# Variants of an antibody Fv against a bacterial CBS domain-containing protein

The target is a bacterial CBS domain-containing protein.

Target sequence: MPEPEQVTRVKDVMRKDVVTIDGTATIIDALHLMTENSIKSLVITPHSETDAYGIVTFTDIAKKIVASDERIEMLNVFDIMTKPCIAVRGNLNIRYAVKLLTDLNISRAIVVDGDILKGIVSLSDIIKMLTKGIK

Starting Fv, numbered sequentially along each chain: VH: EVQLVESGGGLVQPGGSLRLSCAASGYSITYRRTHWVRQAPGKGLEWIGGIYAEEGDIIFSPKFKGRFTISADTSKNTAYLQMNSLRAEDTAVYYCARVGYSGELDYWGQGTLVTVSS VL: DIQMTQSPSSLSASVGDRVTITCRASSSDERLVIHWYQQKPGKAPKLLIYSTRLLQSGVPSRFSGSRSGTDFTLTISSLQPEDFATYYCQQSDDKYTFGQGTKVEIK

Modelled complex:
Amino acid sequence: MPEPEQVTRVKDVMRKDVVTIDGTATIIDALHLMTENSIKSLVITPHSETDAYGIVTFTDIAKKIVASDERIEMLNVFDIMTKPCIAVRGNLNIRYAVKLLTDLNISRAIVVDGDILKGIVSLSDIIKMLTKGIK
Amino acid sequence: EVQLVESGGGLVQPGGSLRLSCAASGYSITYRRTHWVRQAPGKGLEWIGGIYAEEGDIIFSPKFKGRFTISADTSKNTAYLQMNSLRAEDTAVYYCARVGYSGELDYWGQGTLVTVSS
Amino acid sequence: DIQMTQSPSSLSASVGDRVTITCRASSSDERLVIHWYQQKPGKAPKLLIYSTRLLQSGVPSRFSGSRSGTDFTLTISSLQPEDFATYYCQQSDDKYTFGQGTKVEIK
């Protein structure tokens, strides 16, 4: 009987340097934070132990600006964010993470361990990991 | 307002036991992690371990496993550090701290002094 | 366990100086993050920077964090009298570990 294969898990590919923002922040503040950190998404931490995580992406902001007549300076993060955001555990096999992301038509999920935000996993991070091995 | 208050420190003889308490207010310890950190006089910070009561998850530094145990009473919003078989080198200020959403220790108590001496 | 080796162990500096403290991780994980704490004599530690570079609320902007490879750096751009303290780095990725501390003394 062959030995179990070594599996690649979400925690092996996720970004751990997650930047957070408060939901009451302005979209202008969110865009500045994204550009300062060269990132395309921010996580909104819960307001209380009964609240959920949220996420806002550069794409979400762009769609809101382009697709609607709303002015960017009048918007707050909570006006655009997705809440609850999709969360996975670090031990999840990346094959199922990819399936989840593609089935839901989203590019990324947060990674949590109970109440602790451990990172963000994205389709692009998974692809980068896989192509490093291929060359 | 988030606060943590340690209590139960004092003078104890080698081989003795002591139970420290970490009373939390302004949040529920059930849904947040509480960690214990100690600091011997003139020395650096040393992580002991922690508890996540929601999932019953307890983690320890390998150095302290077996002599120390960690528990929580969610009805009292209080975490505990039980220390057994105490030695002189366990003399330190003991802090409890809450773990923030990114794994940082965002709120600390004032500390309680434990002195192990004959 | 991931070890954090902090340097220097102490330094003396004047008000207005730029101060740099380094923490080196034993892990090769490119995505490791760390946190920085300030501790004044007789007081509990206080969080300064979390997730390598993010400033805690209420912390002056003269404090900053950065990373190069396995080296993490805390910088105080213009040292103030209230910055006399011992500084600790800490990782939370694999069972928490602290650096040994850096004592900053003001001349």
């Amino acid at each position: 009987m062959p030995e179990p294969e070594q599996v690649t898990r979400v925690k092996d590919v996720m970004r751990k340097d997650v930047v957070t923002i408060d939901g009451t922040a302005t979209i202008i503040d969110a865009l500045h934070l994204m550009t300062e950190n060269s990132i395309k998404s921010l996580v909104i931490t819960p307001h209380s132990e009964t609240d959920a995580y949220g996420i806002v992406t550069f794409t979400d902001i762009a769609k809101k600006i382009v697709a609607s007549d709303e002015r960017i300076e009048m918007l707050n993060v909570f006006d655009i964010m997705t809440k609850p955001c999709i969360a996975v555990r670090g031990n999840l096999n990346i094959r199922y993470a990819v399936k989840l992301l593609t089935d839901l038509n989203i590019s990324r999920a947060i990674v949590v361990d109970g109440d602790i935000l451990k990172g963000i996993v994205s389709l692009s991070d998974i692809i980068k990991m896989l192509t490093k091995g291929i060359k | 307002e988030v606060q943590l208050v340690e209590s139960g420190g004092g003078l104890v003889q080698p081989g003795g036991s002591l139970r420290l308490s970490c009373a939390a207010s302004g949040y529920s310890i059930t849904y947040r992690r509480t960690h214990w950190v100690r600091q011997a006089p003139g020395k650096g910070l040393e992580w002991i371990g922690g508890i996540y009561a929601e999932e019953g998850d307890i983690i320890f530094s390998p150095k302290f496993k077996g002599r120390f145990t960690i528990s929580a009473d969610t009805s009292k919003n209080t975490a505990y550090l039980q220390m057994n078989s105490l030695r002189a080198e366990d003399t330190a200020v003991y802090y409890c701290a809450r773990v923030g959403y990114s794994g940082e220790l965002d709120y600390w108590g004032q500390g309680t002094l434990v002195t192990v001496s004959s | 366990d991931i070890q954090m080796t902090q340097s220097p162990s102490s330094l003396s500096a004047s008000v207005g100086d730029r101060v740099t403290i380094t923490c080196r991780a034993s892990s090769s994980d490119e995505r490791l993050v760390i946190h920085w704490y300030q501790q004044k004599p007789g007081k509990a530690p206080k969080l300064l920077i979390y997730s390598t570079r993010l400033l805690q609320s209420g912390v002056p902007s003269r404090f900053s964090g950065s990373r190069s490879g396995t080296d993490f750096t805390l910088t105080i751009s213009s040292l103030q009298p209230e910055d006399f303290a011992t500084y600790y780095c800490q990782q939370s990725d694999d069972k928490y570990t602290f650096g040994q501390g850096t004592k900053v003394e003001i001349k």

All structures and binding effects described here are computed predictions, not measurements.

## VH R33F

The VH R33F variant is predicted to lose affinity relative to the starting design. The change replaces a positive charge in CDR-H1 with an aromatic ring. Neither design can be placed reliably on the target, so no contact explains the loss.

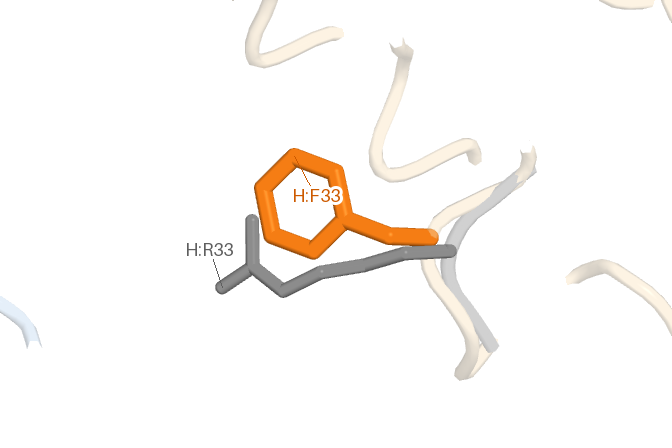
VH R33F, with the old binder laid onto the new pose and no target residue near enough to draw; close-ups show old side chains in gray, new ones in orange and target residues in blue. Only one of the repeated predictions is pictured each time, with dashes for its possible hydrogen bonds; some don't hold up in repeat predictions, and the text doesn't count them.

## VL D93W

Following VL D93W, the Fv is expected to bind more weakly. A small acidic residue in CDR-L3 becomes a bulky aromatic one. The binding mode remains uncertain, leaving the cause open, and the aspartate stays.

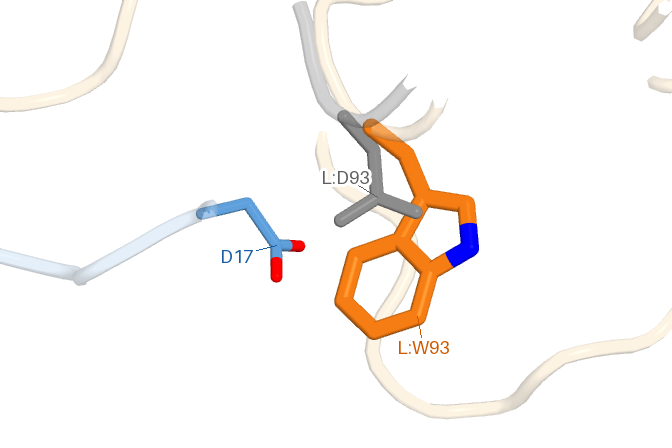
VL D93W near target D17, with the old binder laid onto the new pose.

## VL R31I

With VL R31I, the Fv ends up with about the same predicted binding. Exchanging this CDR-L1 arginine for a branched hydrophobic residue yields no dependable pose, and the change is not kept.

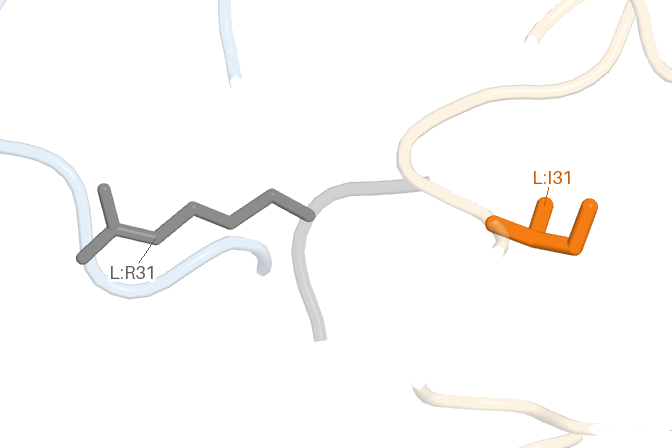
VL R31I, with the old binder overlaid on the new pose and no target residue in drawing range.

## VH Y101L

Consider VH Y101L, which is predicted to hurt binding. Leucine preserves hydrophobic character in CDR-H3 but lacks the ring and hydroxyl of tyrosine. Without a reliable pose, the loss cannot be traced to either feature. Tyrosine is retained.

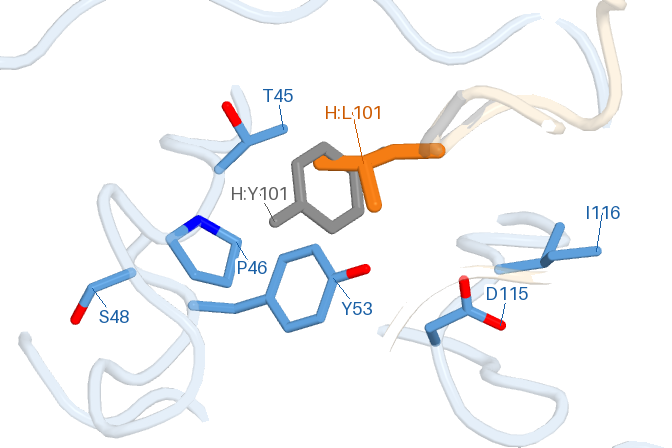
VH Y101L among target T45, P46, S48, Y53, D115 and I116.

## VL Y50R/S51K/S92V/D93T

For VL Y50R/S51K/S92V/D93T, the computed result is a loss of binding relative to the running best. The variant adds two positive charges where the framework meets CDR-L2 and removes a negative one from CDR-L3. Its placement is unresolved, and no single change can be blamed. The starting design remains the running best.

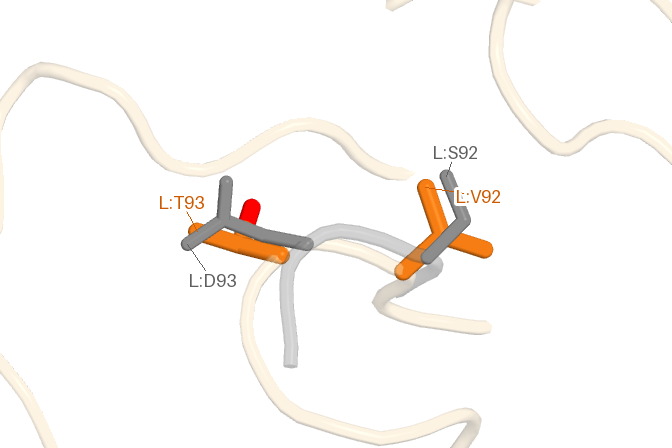
VL S92V/D93T, with the old binder overlaid on the new pose and no target residue close enough to show.

## VL L54M

The VL L54M variant is predicted to gain affinity for the target. The Fv now adopts a well-defined pose, in which VL M54 of CDR-L2 rests against target V19. Methionine is longer and more flexible than leucine and may adapt better to this small hydrophobic side chain, although there are no reliable earlier contacts for comparison. The change is carried forward.

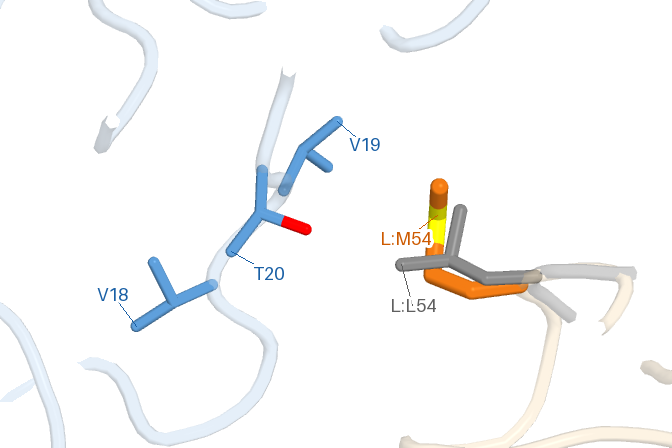
VL L54M beside target V18, V19 and T20.

## VL K95P

Following VL K95P, the Fv is predicted to bind far more weakly. The CDR-L3 lysine has no persistent target contact, yet the defined pose disappears when it is replaced. Proline restricts the backbone and removes an amide hydrogen, so it may distort the loop. The lysine stays.

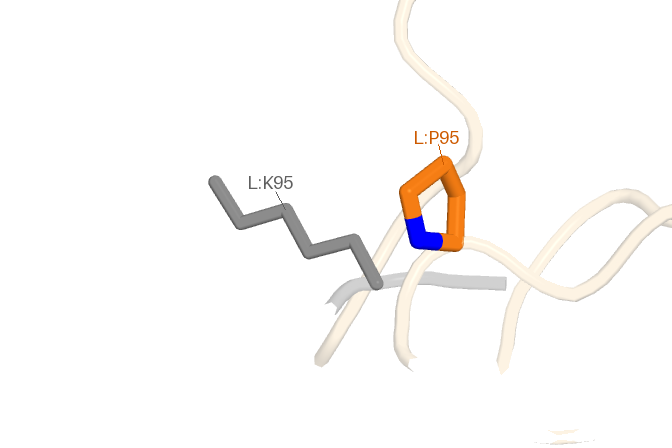
VL K95P, with no target residue near enough to draw.

## VH S102L

As for VH S102L, the modelled Fv ends up binding better. The CDR-H3 serine only grazes target I116 and L117, whereas leucine packs against target V18 and L117. Covering these nonpolar strand residues with an aliphatic side chain probably accounts for the gain. The change joins VL L54M in the running best.

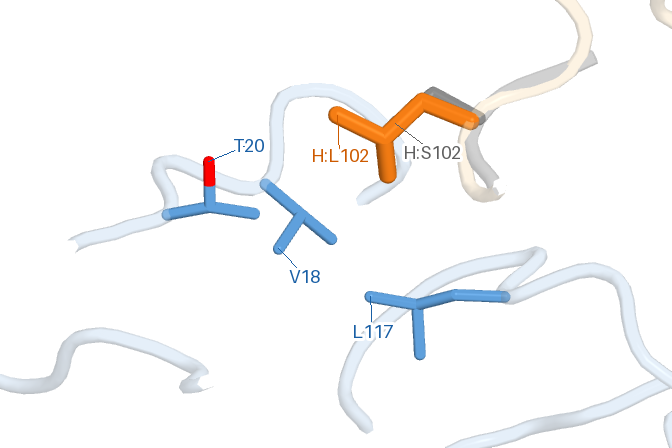
VH S102L with target V18, T20 and L117.

## VL D93N

Consider VL D93N, which is predicted to hurt binding severely. In the running best, VL D93 lies against target K16, forms a salt bridge with it and hydrogen-bonds through its backbone to target K118. Asparagine has nearly the same shape but no charge, and the variant has no reliable pose. The charge pairing therefore appears important, and aspartate is retained.

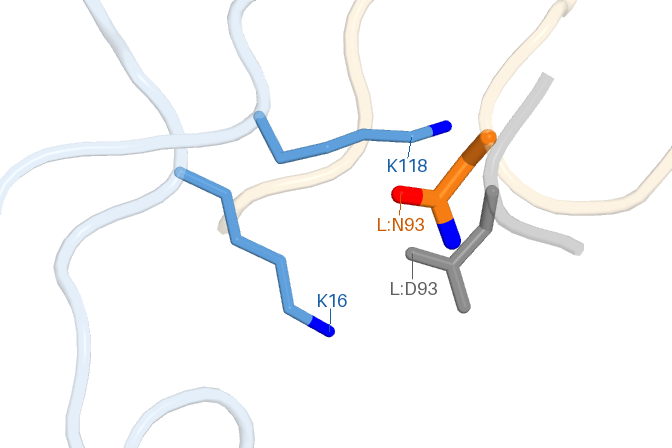
VL D93N with target K16 and K118.

## VH R33H/G56D/D57E/G103A

For VH R33H/G56D/D57E/G103A, the result is predicted parity with the running best. VH H33 gives up the arginine's salt bridges to target D113 and D115, but hydrogen-bonds to D115 and packs against D113, G114 and I116. In CDR-H2, VH E57 brings a like charge near target D113, while VH D56 makes no lasting contact. VH A103, like the glycine, just brushes target I116.

Contacts also shift elsewhere: VH Y101 gains packing with target D115, for example, while VH L102 loses target V18. Gains and losses may cancel, and the set is not adopted.

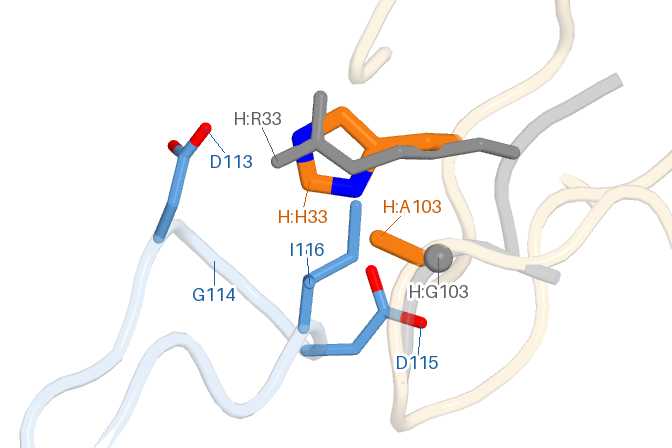
VH R33H/G103A with target D113, G114, D115 and I116.

## VH L102F

The VH L102F variant is predicted to suffer a large loss of affinity. Phenylalanine keeps the leucine's contacts with target V18 and L117 and adds T20 and T45, so the contacts alone do not explain the result. The larger, rigid ring may fit only at a cost to the surrounding interface. Leucine stays.

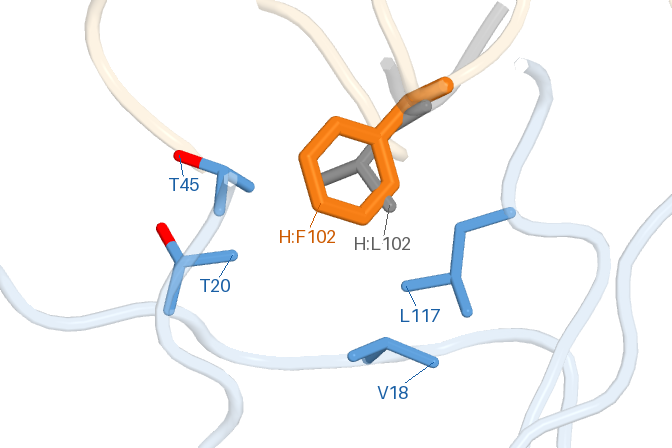
VH L102F with target V18, T20, T45 and L117.

## VH Y27H/Y52F/L102R and VL S92A

Following VH Y27H/Y52F/L102R and VL S92A, the Fv is expected to bind more weakly. VH R102 hydrogen-bonds to the backbone of target K16 and L117 and still packs against L117, but no longer against V18. VH F52 stays against target G114 and D115 but lacks the tyrosine's hydrogen bond to the D115 backbone. VH H27 and VL A92 remain in marginal contact with target E49 and K118, respectively.

The missing hydrogen bond or a charge on the nonpolar patch could be responsible, but neither is isolated. The set is discarded.

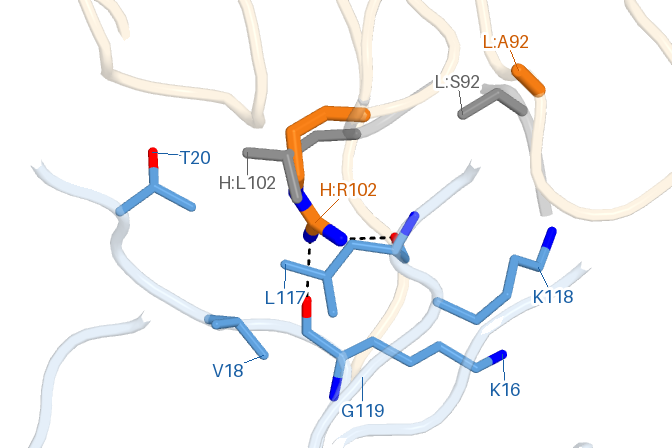
VH L102R and VL S92A with target K16, V18, T20, L117, K118 and G119.

## VH L102Y

With VH L102Y, predicted binding ends up far worse. The leucine's packing against target V18 and L117 gives way to a complex with no trustworthy pose. Together with the phenylalanine result, this suggests that the site accommodates aromatic rings poorly. Leucine is again retained.

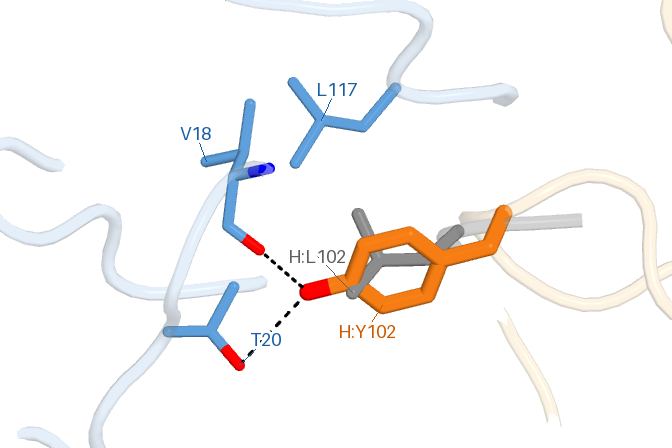
VH L102Y with target V18, T20 and L117.

## VH G103A

Consider VH G103A on its own, which is predicted to help binding. Both glycine and alanine make only glancing contact with target I116, so contacts offer little explanation. Alanine may steady CDR-H3 by limiting backbone freedom. The change is carried forward, and its benefit suggests that the accompanying changes masked it in the earlier combination.

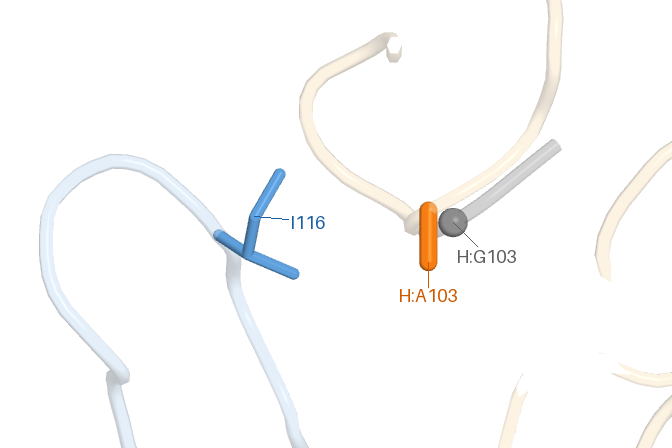
VH G103A beside target I116.

## VH I29V/G56D/E104Q and VL Y50T

For VH I29V/G56D/E104Q with VL Y50T, the computed result is a gain in binding over the running best. The VH positions, one in each CDR, have no stable target contact before or after, and the VL framework change removes a hydrogen bond to target T20.

New packing appears elsewhere: VH L102 reaches target T20, and VH R32 settles against target E49 and D115. The benefit may thus be indirect, and it cannot be assigned to any one change. All four are carried forward.

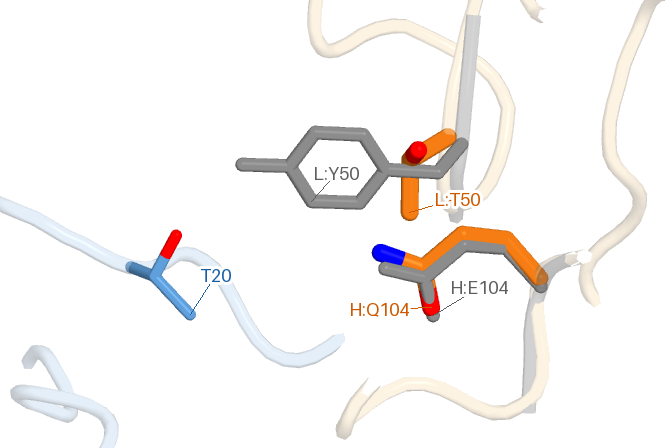
VL Y50T and VH E104Q with target T20.

## VH Y31T

The VH Y31T variant is predicted to roughly keep the affinity of the running best. The CDR-H1 tyrosine packs against target E49, whereas threonine hydrogen-bonds to it. One interaction seems to substitute for the other at this target loop, and the change is not kept.

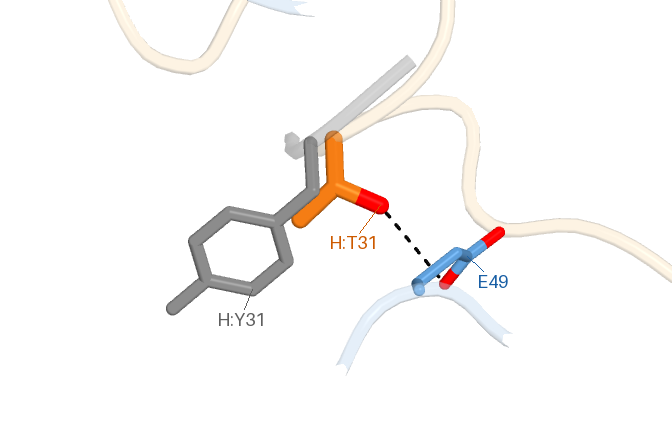
VH Y31T beside target E49.

## VH E55H

Following VH E55H, the Fv is expected to bind about as strongly as before. The CDR-H2 glutamate forms a salt bridge with target R89 but also sits near the like charge of target D113. Histidine engages neither consistently, so the lost attraction may be offset by relieved repulsion. The running best is unchanged.

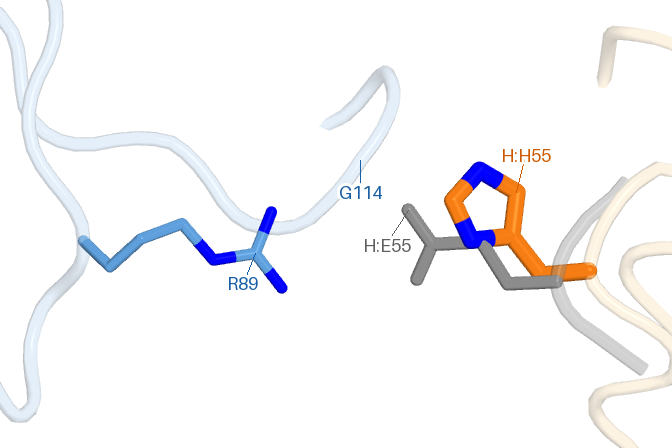
VH E55H with target R89 and G114.

## The resulting design

The best design overall carries VH I29V/G56D/S102L/G103A/E104Q and VL Y50T/L54M. It is predicted to bind far better than the starting Fv, and its interface is modelled with confidence.

Final sequence: VH: EVQLVESGGGLVQPGGSLRLSCAASGYSVTYRRTHWVRQAPGKGLEWIGGIYAEEDDIIFSPKFKGRFTISADTSKNTAYLQMNSLRAEDTAVYYCARVGYLAQLDYWGQGTLVTVSS VL: DIQMTQSPSSLSASVGDRVTITCRASSSDERLVIHWYQQKPGKAPKLLITSTRMLQSGVPSRFSGSRSGTDFTLTISSLQPEDFATYYCQQSDDKYTFGQGTKVEIK

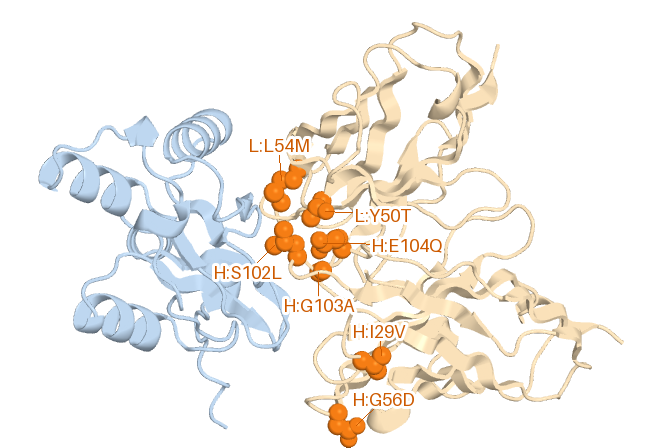
The whole final complex, with the target in pale blue, the Fv in pale orange and side chains that differ from the start as orange spheres.

## What the target wants from a binder

The predictions favor medium-sized, nonaromatic hydrophobic side chains against the target's strands: leucine at VH 102 on target T20 and L117, and methionine at VL 54 on target V19. In CDR-H3 they also prefer alanine to glycine at VH 103 and tyrosine to leucine at VH 101. In the final model, that tyrosine packs against target T45, P46 and Y53 and forms a backbone-to-backbone hydrogen bond with L117.

Around these residues, the models favor complementary charges on the target's loops. The clearest case is VL D93, whose acidic side chain pairs with target K16. VH R32 forms a salt bridge with target D115, VH R33 pairs with both D113 and D115, and VH Y52 hydrogen-bonds to the D115 backbone. Histidine at VH 33 is tolerated in one combination, and VH 31 and VH 55 each accept a polar substitute. VL R31 hydrogen-bonds to the backbone of target K11, D12 and M14, although replacing it has little predicted effect in the starting design.

The predictions argue against aromatic rings at VH 102, phenylalanine at VH 33, loss of the negative charge at VL 93 and proline at VL 95. At VH 102 in particular, they favor the moderate size of leucine over a larger side chain that touches more of the target.